Q: The target is a gluconate 2-dehydrogenase subunit 3 family protein from Alphaproteobacteria, possibly a single domain of it, and the binder is a nanobody.

Target sequence: MTDPRLTALIDTLLPGDGGDWPSAGALGLGPRMAEMAALAPGGSEALEGVLAGLPEGFAEAAPEEREAALTALEEADPARFGKVVTAGYNAYYTTPAVRDVIERLTGYENRPPQPKGYELPPFDERLLETVRARGPIWRAAPE

Starting nanobody: QVQLVESGGGLVQPGRSLRLSCAASGYLIAFLFMAWYRQAPGKQRELVASIGVGGSTDYADSVKGRFTISRDNGKNTVYLQMNSLKPEDTAVYYCNVGFSEYWGQGTQVTVSS

The two are predicted to dock like this:
Amino acid sequence: MTDPRLTALIDTLLPGDGGDWPSAGALGLGPRMAEMAALAPGGSEALEGVLAGLPEGFAEAAPEEREAALTALEEADPARFGKVVTAGYNAYYTTPAVRDVIERLTGYENRPPQPKGYELPPFDERLLETVRARGPIWRAAPE
Amino acid sequence: QVQLVESGGGLVQPGRSLRLSCAASGYLIAFLFMAWYRQAPGKQRELVASIGVGGSTDYADSVKGRFTISRDNGKNTVYLQMNSLKPEDTAVYYCNVGFSEYWGQGTQVTVSS
């Protein structure tokens, strides 16, 4: 059974944009975030600590209440929270559905490794504007 | 699937520097945990340096102060600047995305007189 707090947590970190970018909750990426955390040093402990710090009713809370709760946890222990953000982003940006979005929007190939490699397209500078505009890295969806 | 291409290795004398590059396709590295590993002959692959989504870095004790991991989102590329190279740094260096199963071919670094 997927922990609804885990789903709500990653969905708050990566809510999508109602368009090209799906929400992490709709993709069911809570378990994948936990897997990514477990592969990193101290990551499972960080995730457990953040989950334990969530207020009651977090999974059912409005988005603004969820964001406020996570902001408080980030302020209380930025290093611990950063490990959870890393796990969530690795879960999201490596999943096939999101890789398909990236391929469609950028032209980067989403194909198996080639024996000789392949030429990379020029980086689309508009993606940098998304990163620069984000502020705290987990709060805004890419445009 | 992700494709990673490492480059910048070579044969250098002790005390010299090299800069390794890892170009990626299929991912936006700005949003990912990226890491460099190395594998010396007869040894297991070991983590050398990592850079997180927020830019935080971590290093193996054997390379702290000498190696610097960074990334250039404009080129979708991760770098490893290796200064004050020692014979013990001789290995094939690999980059890796998000602790995934996908690896590049690696780039050989040889530090020898």
């Amino acid at each position: 059974m997927t922990d609804p707090r885990l789903t709500a947590l990653i969905d708050t970190l990566l809510p999508g944009d109602g368009g090209d970018w799906p929400s992490a909750g709709a993709l069911g990426l809570g378990p994948r975030m936990a897997e990514m955390a477990a592969l990193a040093p101290g990551g499972s402990e960080a995730l457990e600590g953040v989950l334990a710090g969530l207020p009651e009713g977090f999974a059912e809370a409005a988005p603004e209440e969820r964001e406020a709760a996570l902001t408080a946890l980030e302020e209380a222990d930025p290093a611990r929270f950063g490990k959870v953000v890393t796990a969530g982003y690795n879960a999201y940006y490596t999943t096939p559905a999101v890789r398909d979005v990236i391929e469609r929007l950028t032209g980067y190939e989403n194909r198996p490794p080639q024996p000789k490699g392949y030429e990379l397209p020029p980086f689309d500078e508009r993606l940098l504007e998304t990163v620069r505009a984000r502020g705290p890295i987990w709060r805004a969806a890419p445009e | 699937q992700v494709q990673l291409v490492e480059s910048g290795g070579g044969l250098v004398q002790p005390g010299r520097s090299l800069r390794l590059s890892c170009a990626a396709s299929g991912y936006l590295i700005a949003f990912l945990f990226m890491a460099w590993y190395r594998q010396a002959p007869g040894k297991q692959r070991e983590l050398v340096a990592s850079i997180g989504v927020g830019g935080s870095t971590d290093y193996a004790d054997s390379v702290k102060g000498r190696f610097t991991i960074s990334r250039d989102n404009g080129k979708n590329t991760v770098y490893l600047q290796m200064n004050s190279l020692k014979p013990e740094d001789t290995a094939v260096y690999y980059c890796n995305v998000g602790f995934s199963e996908y690896w590049g071919q690696g780039t050989q670094v040889t530090v020898s007189s």

Where do they meet?

A: On a patch of helices and loops. With the nanobody numbered sequentially, its CDR1 lies against the target's Tyr89, Asn90 and Tyr93, CDR3 reaches the target's Leu39 and Ala40, and the framework meets loop residues such as Tyr108 and Pro112. All structures and binding effects here are computed estimates that only experiments could confirm.

Q: What does Leu28Arg do in CDR1?

A: It is computed to be unfavorable, so the starting design remains the parent, the best design so far. Leucine nestles against the target's Ile102 and Leu127, whereas the arginine variant cannot be placed reliably. A charged group probably suits those hydrophobic neighbors poorly.

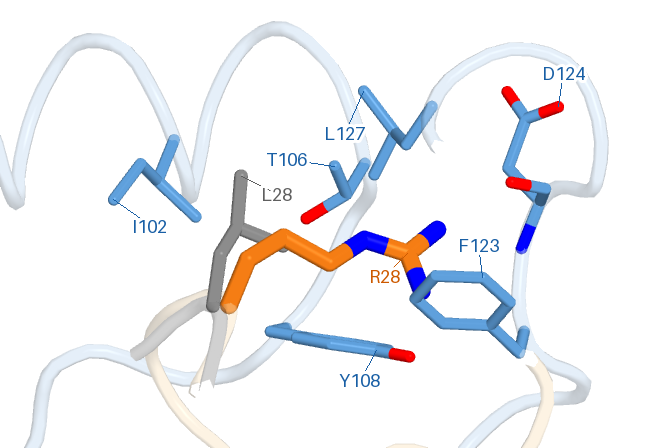
Leu28Arg laid onto the parent's pose near the target's Ile102 and Leu127, with the old side chain gray, the new one orange and target residues blue. Each close-up shows one of several predicted models, with close polar atoms joined by dashes; the text follows the consensus of the predictions, so the two can differ.

Q: And Ala30Glu, in the same loop?

A: The modelled interface improves, and this becomes the parent. Alanine has no consistent partner, while glutamate forms a salt bridge with the target's Arg132. The pose also shifts, and the binder's Leu32 meets the target's Asn90, so the charge pair may be only part of the explanation.

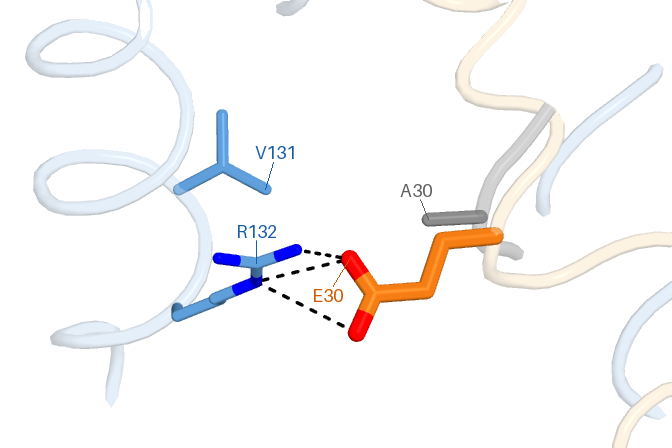
Ala30Glu with the target's Val131 and Arg132.

Q: What about Glu30Ile?

A: It underperforms in silico, and glutamate stays. Isoleucine cannot pair with the target's Arg132, and no dependable pose emerges. A branched hydrophobic group may be awkward beside that charge.

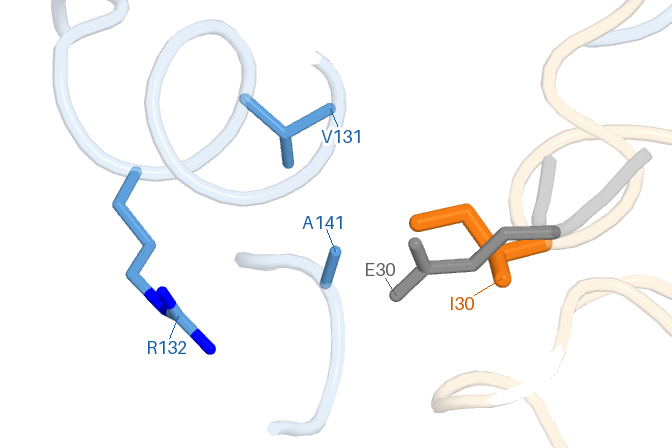
Glu30Ile with the target's Val131, Arg132 and Ala141.

Q: How does Phe33Ser fare, also in CDR1?

A: It is a far better predicted binder and takes over as parent. The backbone hydrogen bond to the target's Asn90 survives, and serine adds one through its hydroxyl. The binder's Asp58 and Phe99 now reach the target's Pro41, and its Val97 meets the target's Thr94, although its Tyr27 leaves that threonine. Plausibly, a small polar residue both satisfies the asparagine and lets neighboring loops settle closer.

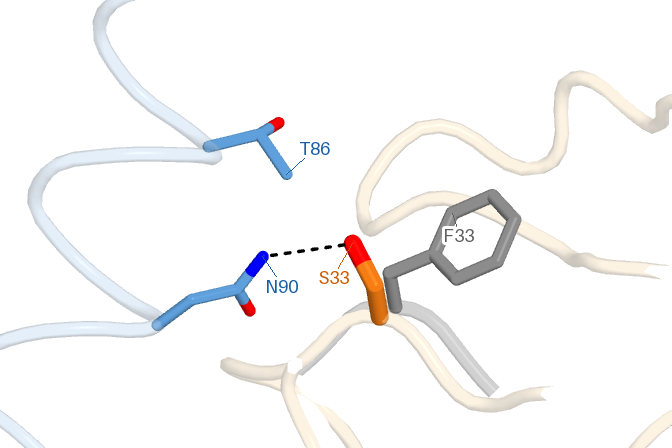
Phe33Ser with the target's Thr86 and Asn90.

Q: What happens with Ser50Asp/Tyr102Leu, in CDR2 and CDR3?

A: The modelled interface deteriorates sharply, and neither replacement is kept. The binder's Tyr102 rests against the target's Thr94 and Arg99 and hydrogen-bonds to the arginine, while the shorter leucine holds no contact. Position 50 only grazes the target's Pro41 as either residue. Losing tyrosine is the more visible damage, but aspartate may contribute.

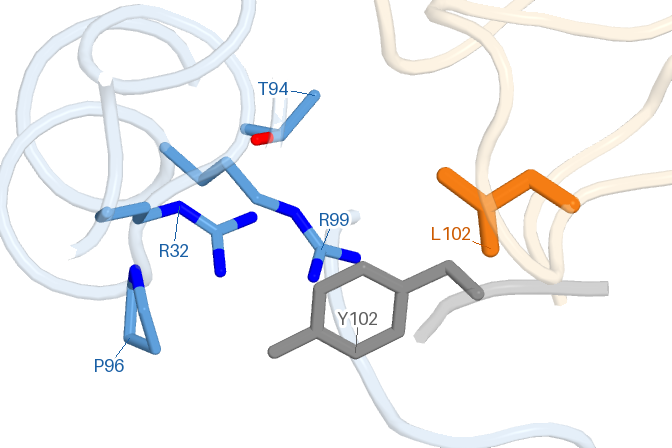
Tyr102Leu with the target's Arg32, Thr94, Pro96 and Arg99.

Q: And Ser50Gln by itself?

A: By the model it is less likely to bind, so serine remains. Glutamine merely brushes the target's Ala40 and Pro41. The binder's Gly26 gains backbone hydrogen bonds to the target's Arg99 and Tyr108, but CDR3 loses packing against the target's Pro41 and Thr94. The longer side chain may unsettle CDR3 while offering little itself.

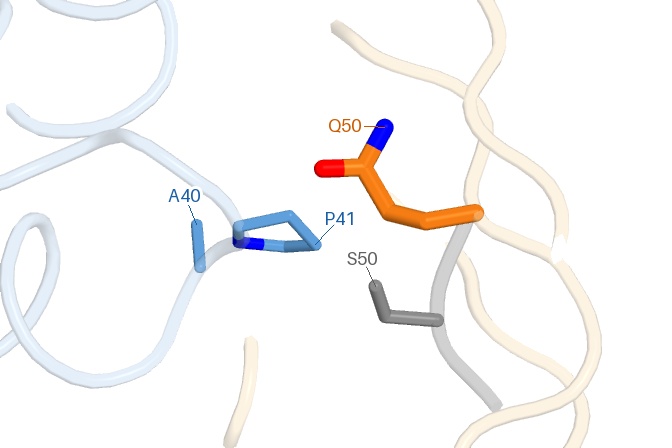
Ser50Gln with the target's Ala40 and Pro41.

Q: What comes of Phe31Tyr/Leu32Asp in CDR1?

A: This pair is computed to be strongly unfavorable and is dropped. In the parent, phenylalanine contacts the target's Tyr89, Tyr93 and Val131, and leucine covers its Asn90, Tyr93 and Thr94. The variant has no trustworthy pose. Burying aspartate in place of leucine could be costly, though this step cannot separate the replacements.

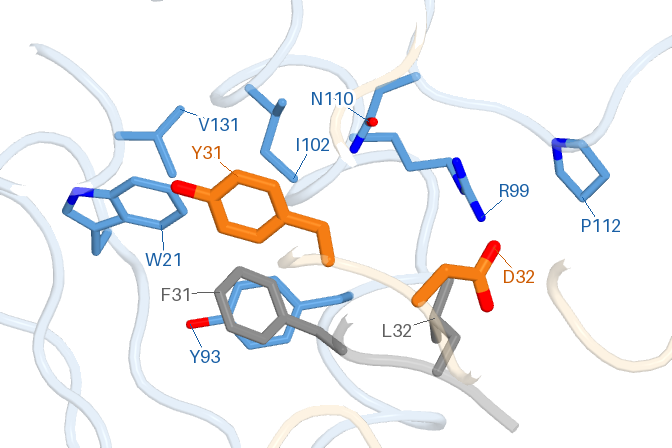
Phe31Tyr/Leu32Asp with target residues including Tyr93, Arg99 and Val131.

Q: How about Phe99His in CDR3?

A: It is a poorer predicted binder, and the parent stands. Phenylalanine spans the target's Leu39, Ala40 and Pro41, but histidine keeps only Leu39. The pose shifts, and the binder's Tyr27 loses a hydrogen bond to the target's Arg99. This nonpolar patch seems to prefer the larger, more hydrophobic ring.

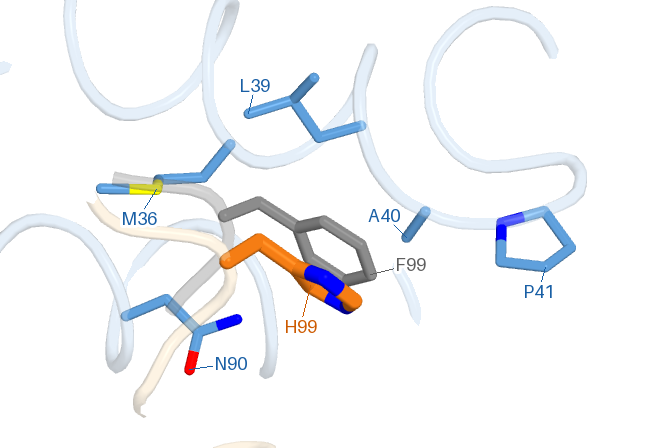
Phe99His with the target's Leu39, Ala40 and Pro41.

Q: What does Glu30Ala do in this parent?

A: Predicted binding is about unchanged, and glutamate is retained. The salt bridge to the target's Arg132 disappears, alanine skims the target's Phe123 and Pro142, and the binder's Tyr27 regains the target's Thr94. Glutamate's earlier advantage therefore seems to depend on context, perhaps mattering less once the binder has Ser33.

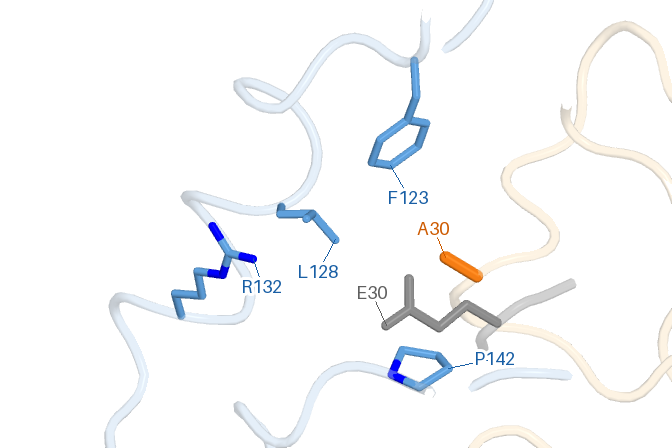
Glu30Ala with the target's Phe123, Leu128, Arg132 and Pro142.

Q: And Phe31Arg/Gly52Asp, across CDR1 and CDR2?

A: Together they outperform the parent in silico, and both are carried forward. Arginine keeps phenylalanine's contacts with the target's Tyr89 and Tyr93, trades Val131 for Gly135 and Ile137, and hydrogen-bonds to Tyr93 and the backbone of Arg132 and Gly135. Its long stem can lie against rings while its tip reaches backbone oxygens. Aspartate lightly touches the target's Thr86, where glycine had no lasting contact. Arginine is more conspicuous, but the gain belongs to the pair.

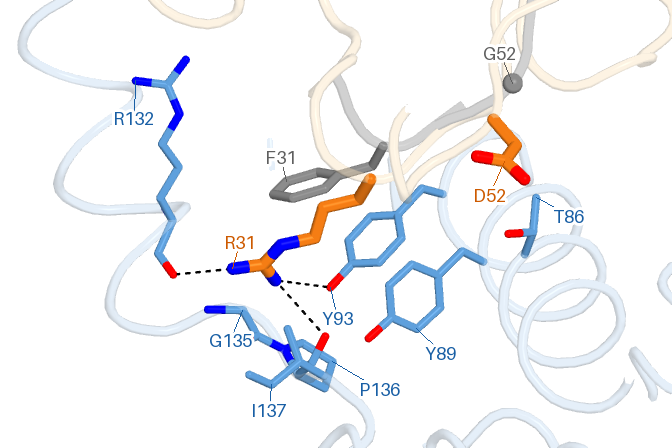
Phe31Arg/Gly52Asp with the target's Thr86, Tyr89, Tyr93, Arg132, Gly135 and Ile137.

Q: What about Gly98Arg/Glu101Tyr in CDR3?

A: The variant is much less likely to bind, by the model, and is set aside. The parent's glycine sits just within reach of the target's Met36, Asn90 and Thr94, and its glutamate forms a salt bridge with the target's Arg32. The variant finds no reliable placement. Crowding from arginine, loss of the charge pair, or both could be responsible.

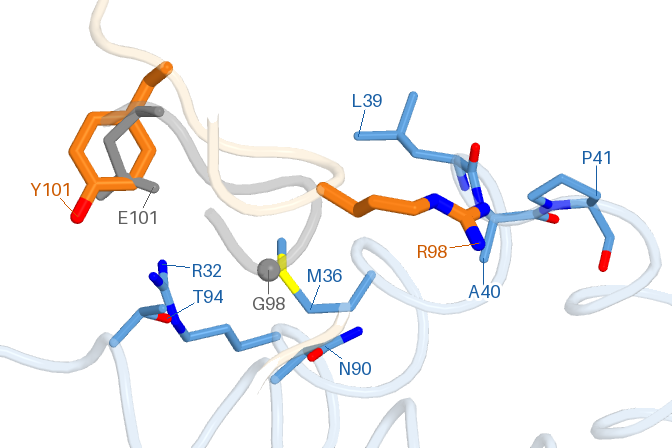
Gly98Arg/Glu101Tyr laid onto the parent's pose near the target's Arg32, Met36, Asn90 and Thr94.

Q: How does Gly98Ser do alone?

A: It underperforms by a wide margin in silico, so glycine stays. Serine touches and hydrogen-bonds to the target's Asn90, but the binder's Leu32 loses that same residue. The binder's Arg31 and Asp58 also lose packing against the target's Gly135 and Pro41, respectively. A new hydrogen bond apparently cannot repay the disturbance around it.

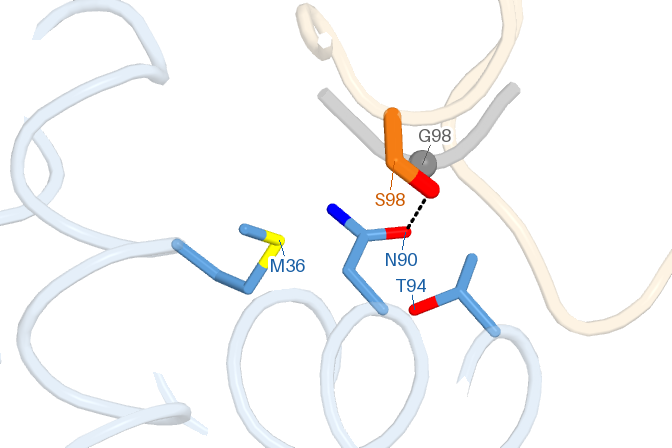
Gly98Ser with the target's Met36, Asn90 and Thr94.

Q: And Gly98Asp?

A: This is computed to be highly unfavorable and is not adopted. Aspartate finds no stable partner where glycine lay near the target, and the pose moves. The binder's Arg31 separates from the target's Gly135, and its Leu32 from the target's Asn90. Taken together, the variants suggest that position 98 lacks room for a side chain or needs glycine's backbone flexibility.

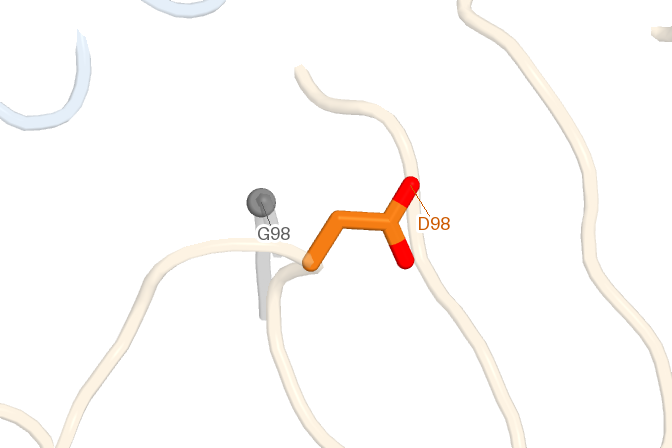
Gly98Asp with the parent laid onto the new pose, where no target residue is close enough to be drawn.

Q: What is the effect of Tyr27Leu in CDR1?

A: The two designs perform about equally in silico, and the parent is unchanged. Leucine leans on the target's Arg99 as tyrosine does, so the ring seems dispensable. Meanwhile, the binder's Arg31 swaps its hydrogen bonds to the backbone of the target's Arg132 and Gly135 for one to Val131.

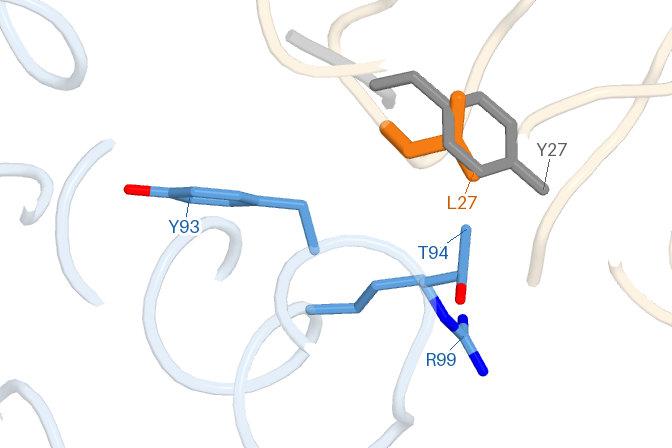
Tyr27Leu with the target's Tyr93, Thr94 and Arg99.

Q: And Tyr27Gln/Arg31Tyr, both in CDR1?

A: The modelled interface holds roughly level, and the parent is kept. Glutamine preserves contact with the target's Arg99, adds Thr94 and hydrogen-bonds to the backbone of Tyr93. Tyrosine at 31 lies against the target's Tyr89, Tyr93 and Val131, without arginine's hydrogen bonds. Either those bonds are not essential, or gains such as glutamine's offset their loss.

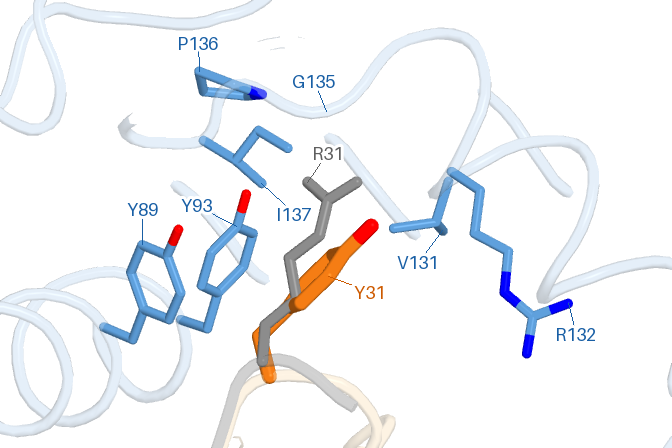
Arg31Tyr with the target's Tyr89, Tyr93, Val131, Arg132 and Gly135.

Q: What does Ser100Thr/Tyr102Ile do in CDR3?

A: It makes a much poorer predicted binder and is discarded. Threonine meets the target's Met36, whereas serine met Thr94. Isoleucine loses tyrosine's hold on the target's Thr94 and Arg99, and the salt bridge from the binder's Glu101 to the target's Arg32 also goes. Both variants lacking the binder's Tyr102 do badly, which suggests it matters, though each carries another replacement.

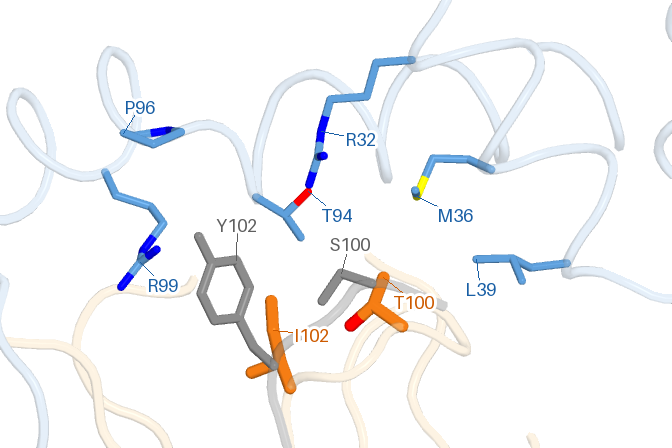
Ser100Thr/Tyr102Ile with the target's Arg32, Met36, Thr94 and Arg99.

Q: How does Asp52Leu fare in CDR2?

A: The modelled interface deteriorates markedly, so aspartate remains. Its slight contact with the target's Thr86 vanishes with leucine. The binder's Ser25 also leaves the target's Tyr108, and its Asp58 leaves the target's Pro41. These small changes do not readily explain so large a drop.

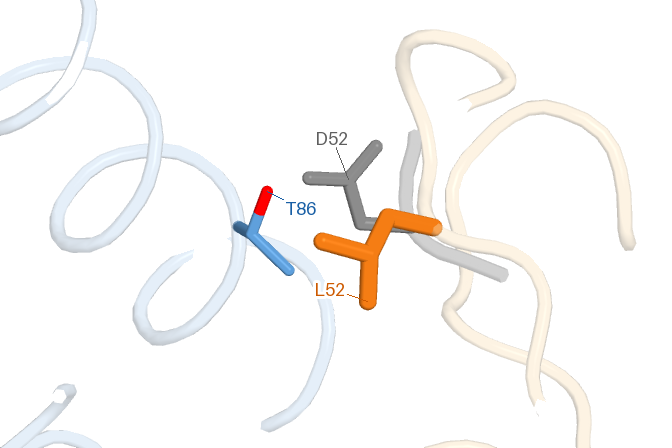
Asp52Leu with the target's Thr86.

Q: Which design is best overall?

A: The one carrying Ala30Glu/Phe31Arg/Phe33Ser/Gly52Asp. It is a far better predicted binder than the starting nanobody, and its interface is modelled with confidence.

Final nanobody: QVQLVESGGGLVQPGRSLRLSCAASGYLIERLSMAWYRQAPGKQRELVASIDVGGSTDYADSVKGRFTISRDNGKNTVYLQMNSLKPEDTAVYYCNVGFSEYWGQGTQVTVSS

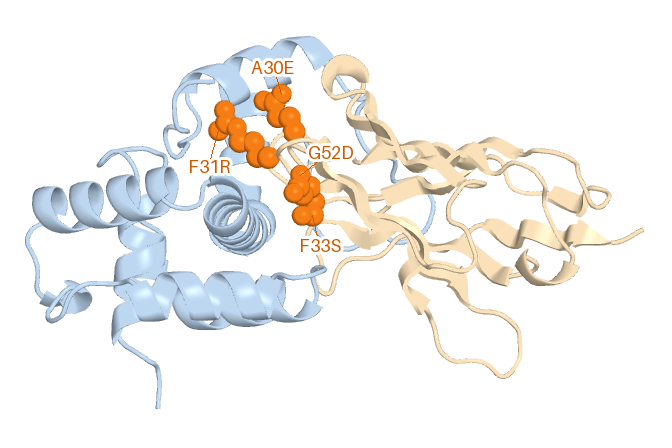
The final complex, with the target pale blue, the binder pale orange and side chains that differ from the start as orange spheres.

Q: So what does this target want from a binder?

A: The predictions favor a close fit around the target's Tyr89, Asn90, Tyr93 and Thr94. The clearest gain comes from small, polar serine at binder position 33, hydrogen-bonding to that asparagine. Beside it, they favor Leu32 and a long or aromatic residue at 31, with arginine doing well alongside Asp52. Glutamate at 30 pairs with the target's Arg132, though alanine can match it, and position 27 tolerates varied side chains.

In CDR3, they favor Gly98 and Phe99, the latter covering the target's Leu39 to Pro41. With less certainty, since these change only in pairs, they favor the binder's Glu101 facing the target's Arg32 and its Tyr102 facing the target's Arg99.

On the binder, the predictions argue against any of the tested side chains at 98, arginine at 28, isoleucine at 30, glutamine at 50, leucine at 52, histidine at 99, and probably aspartate at 32. An added hydrogen bond appears worthwhile only when the surrounding packing survives.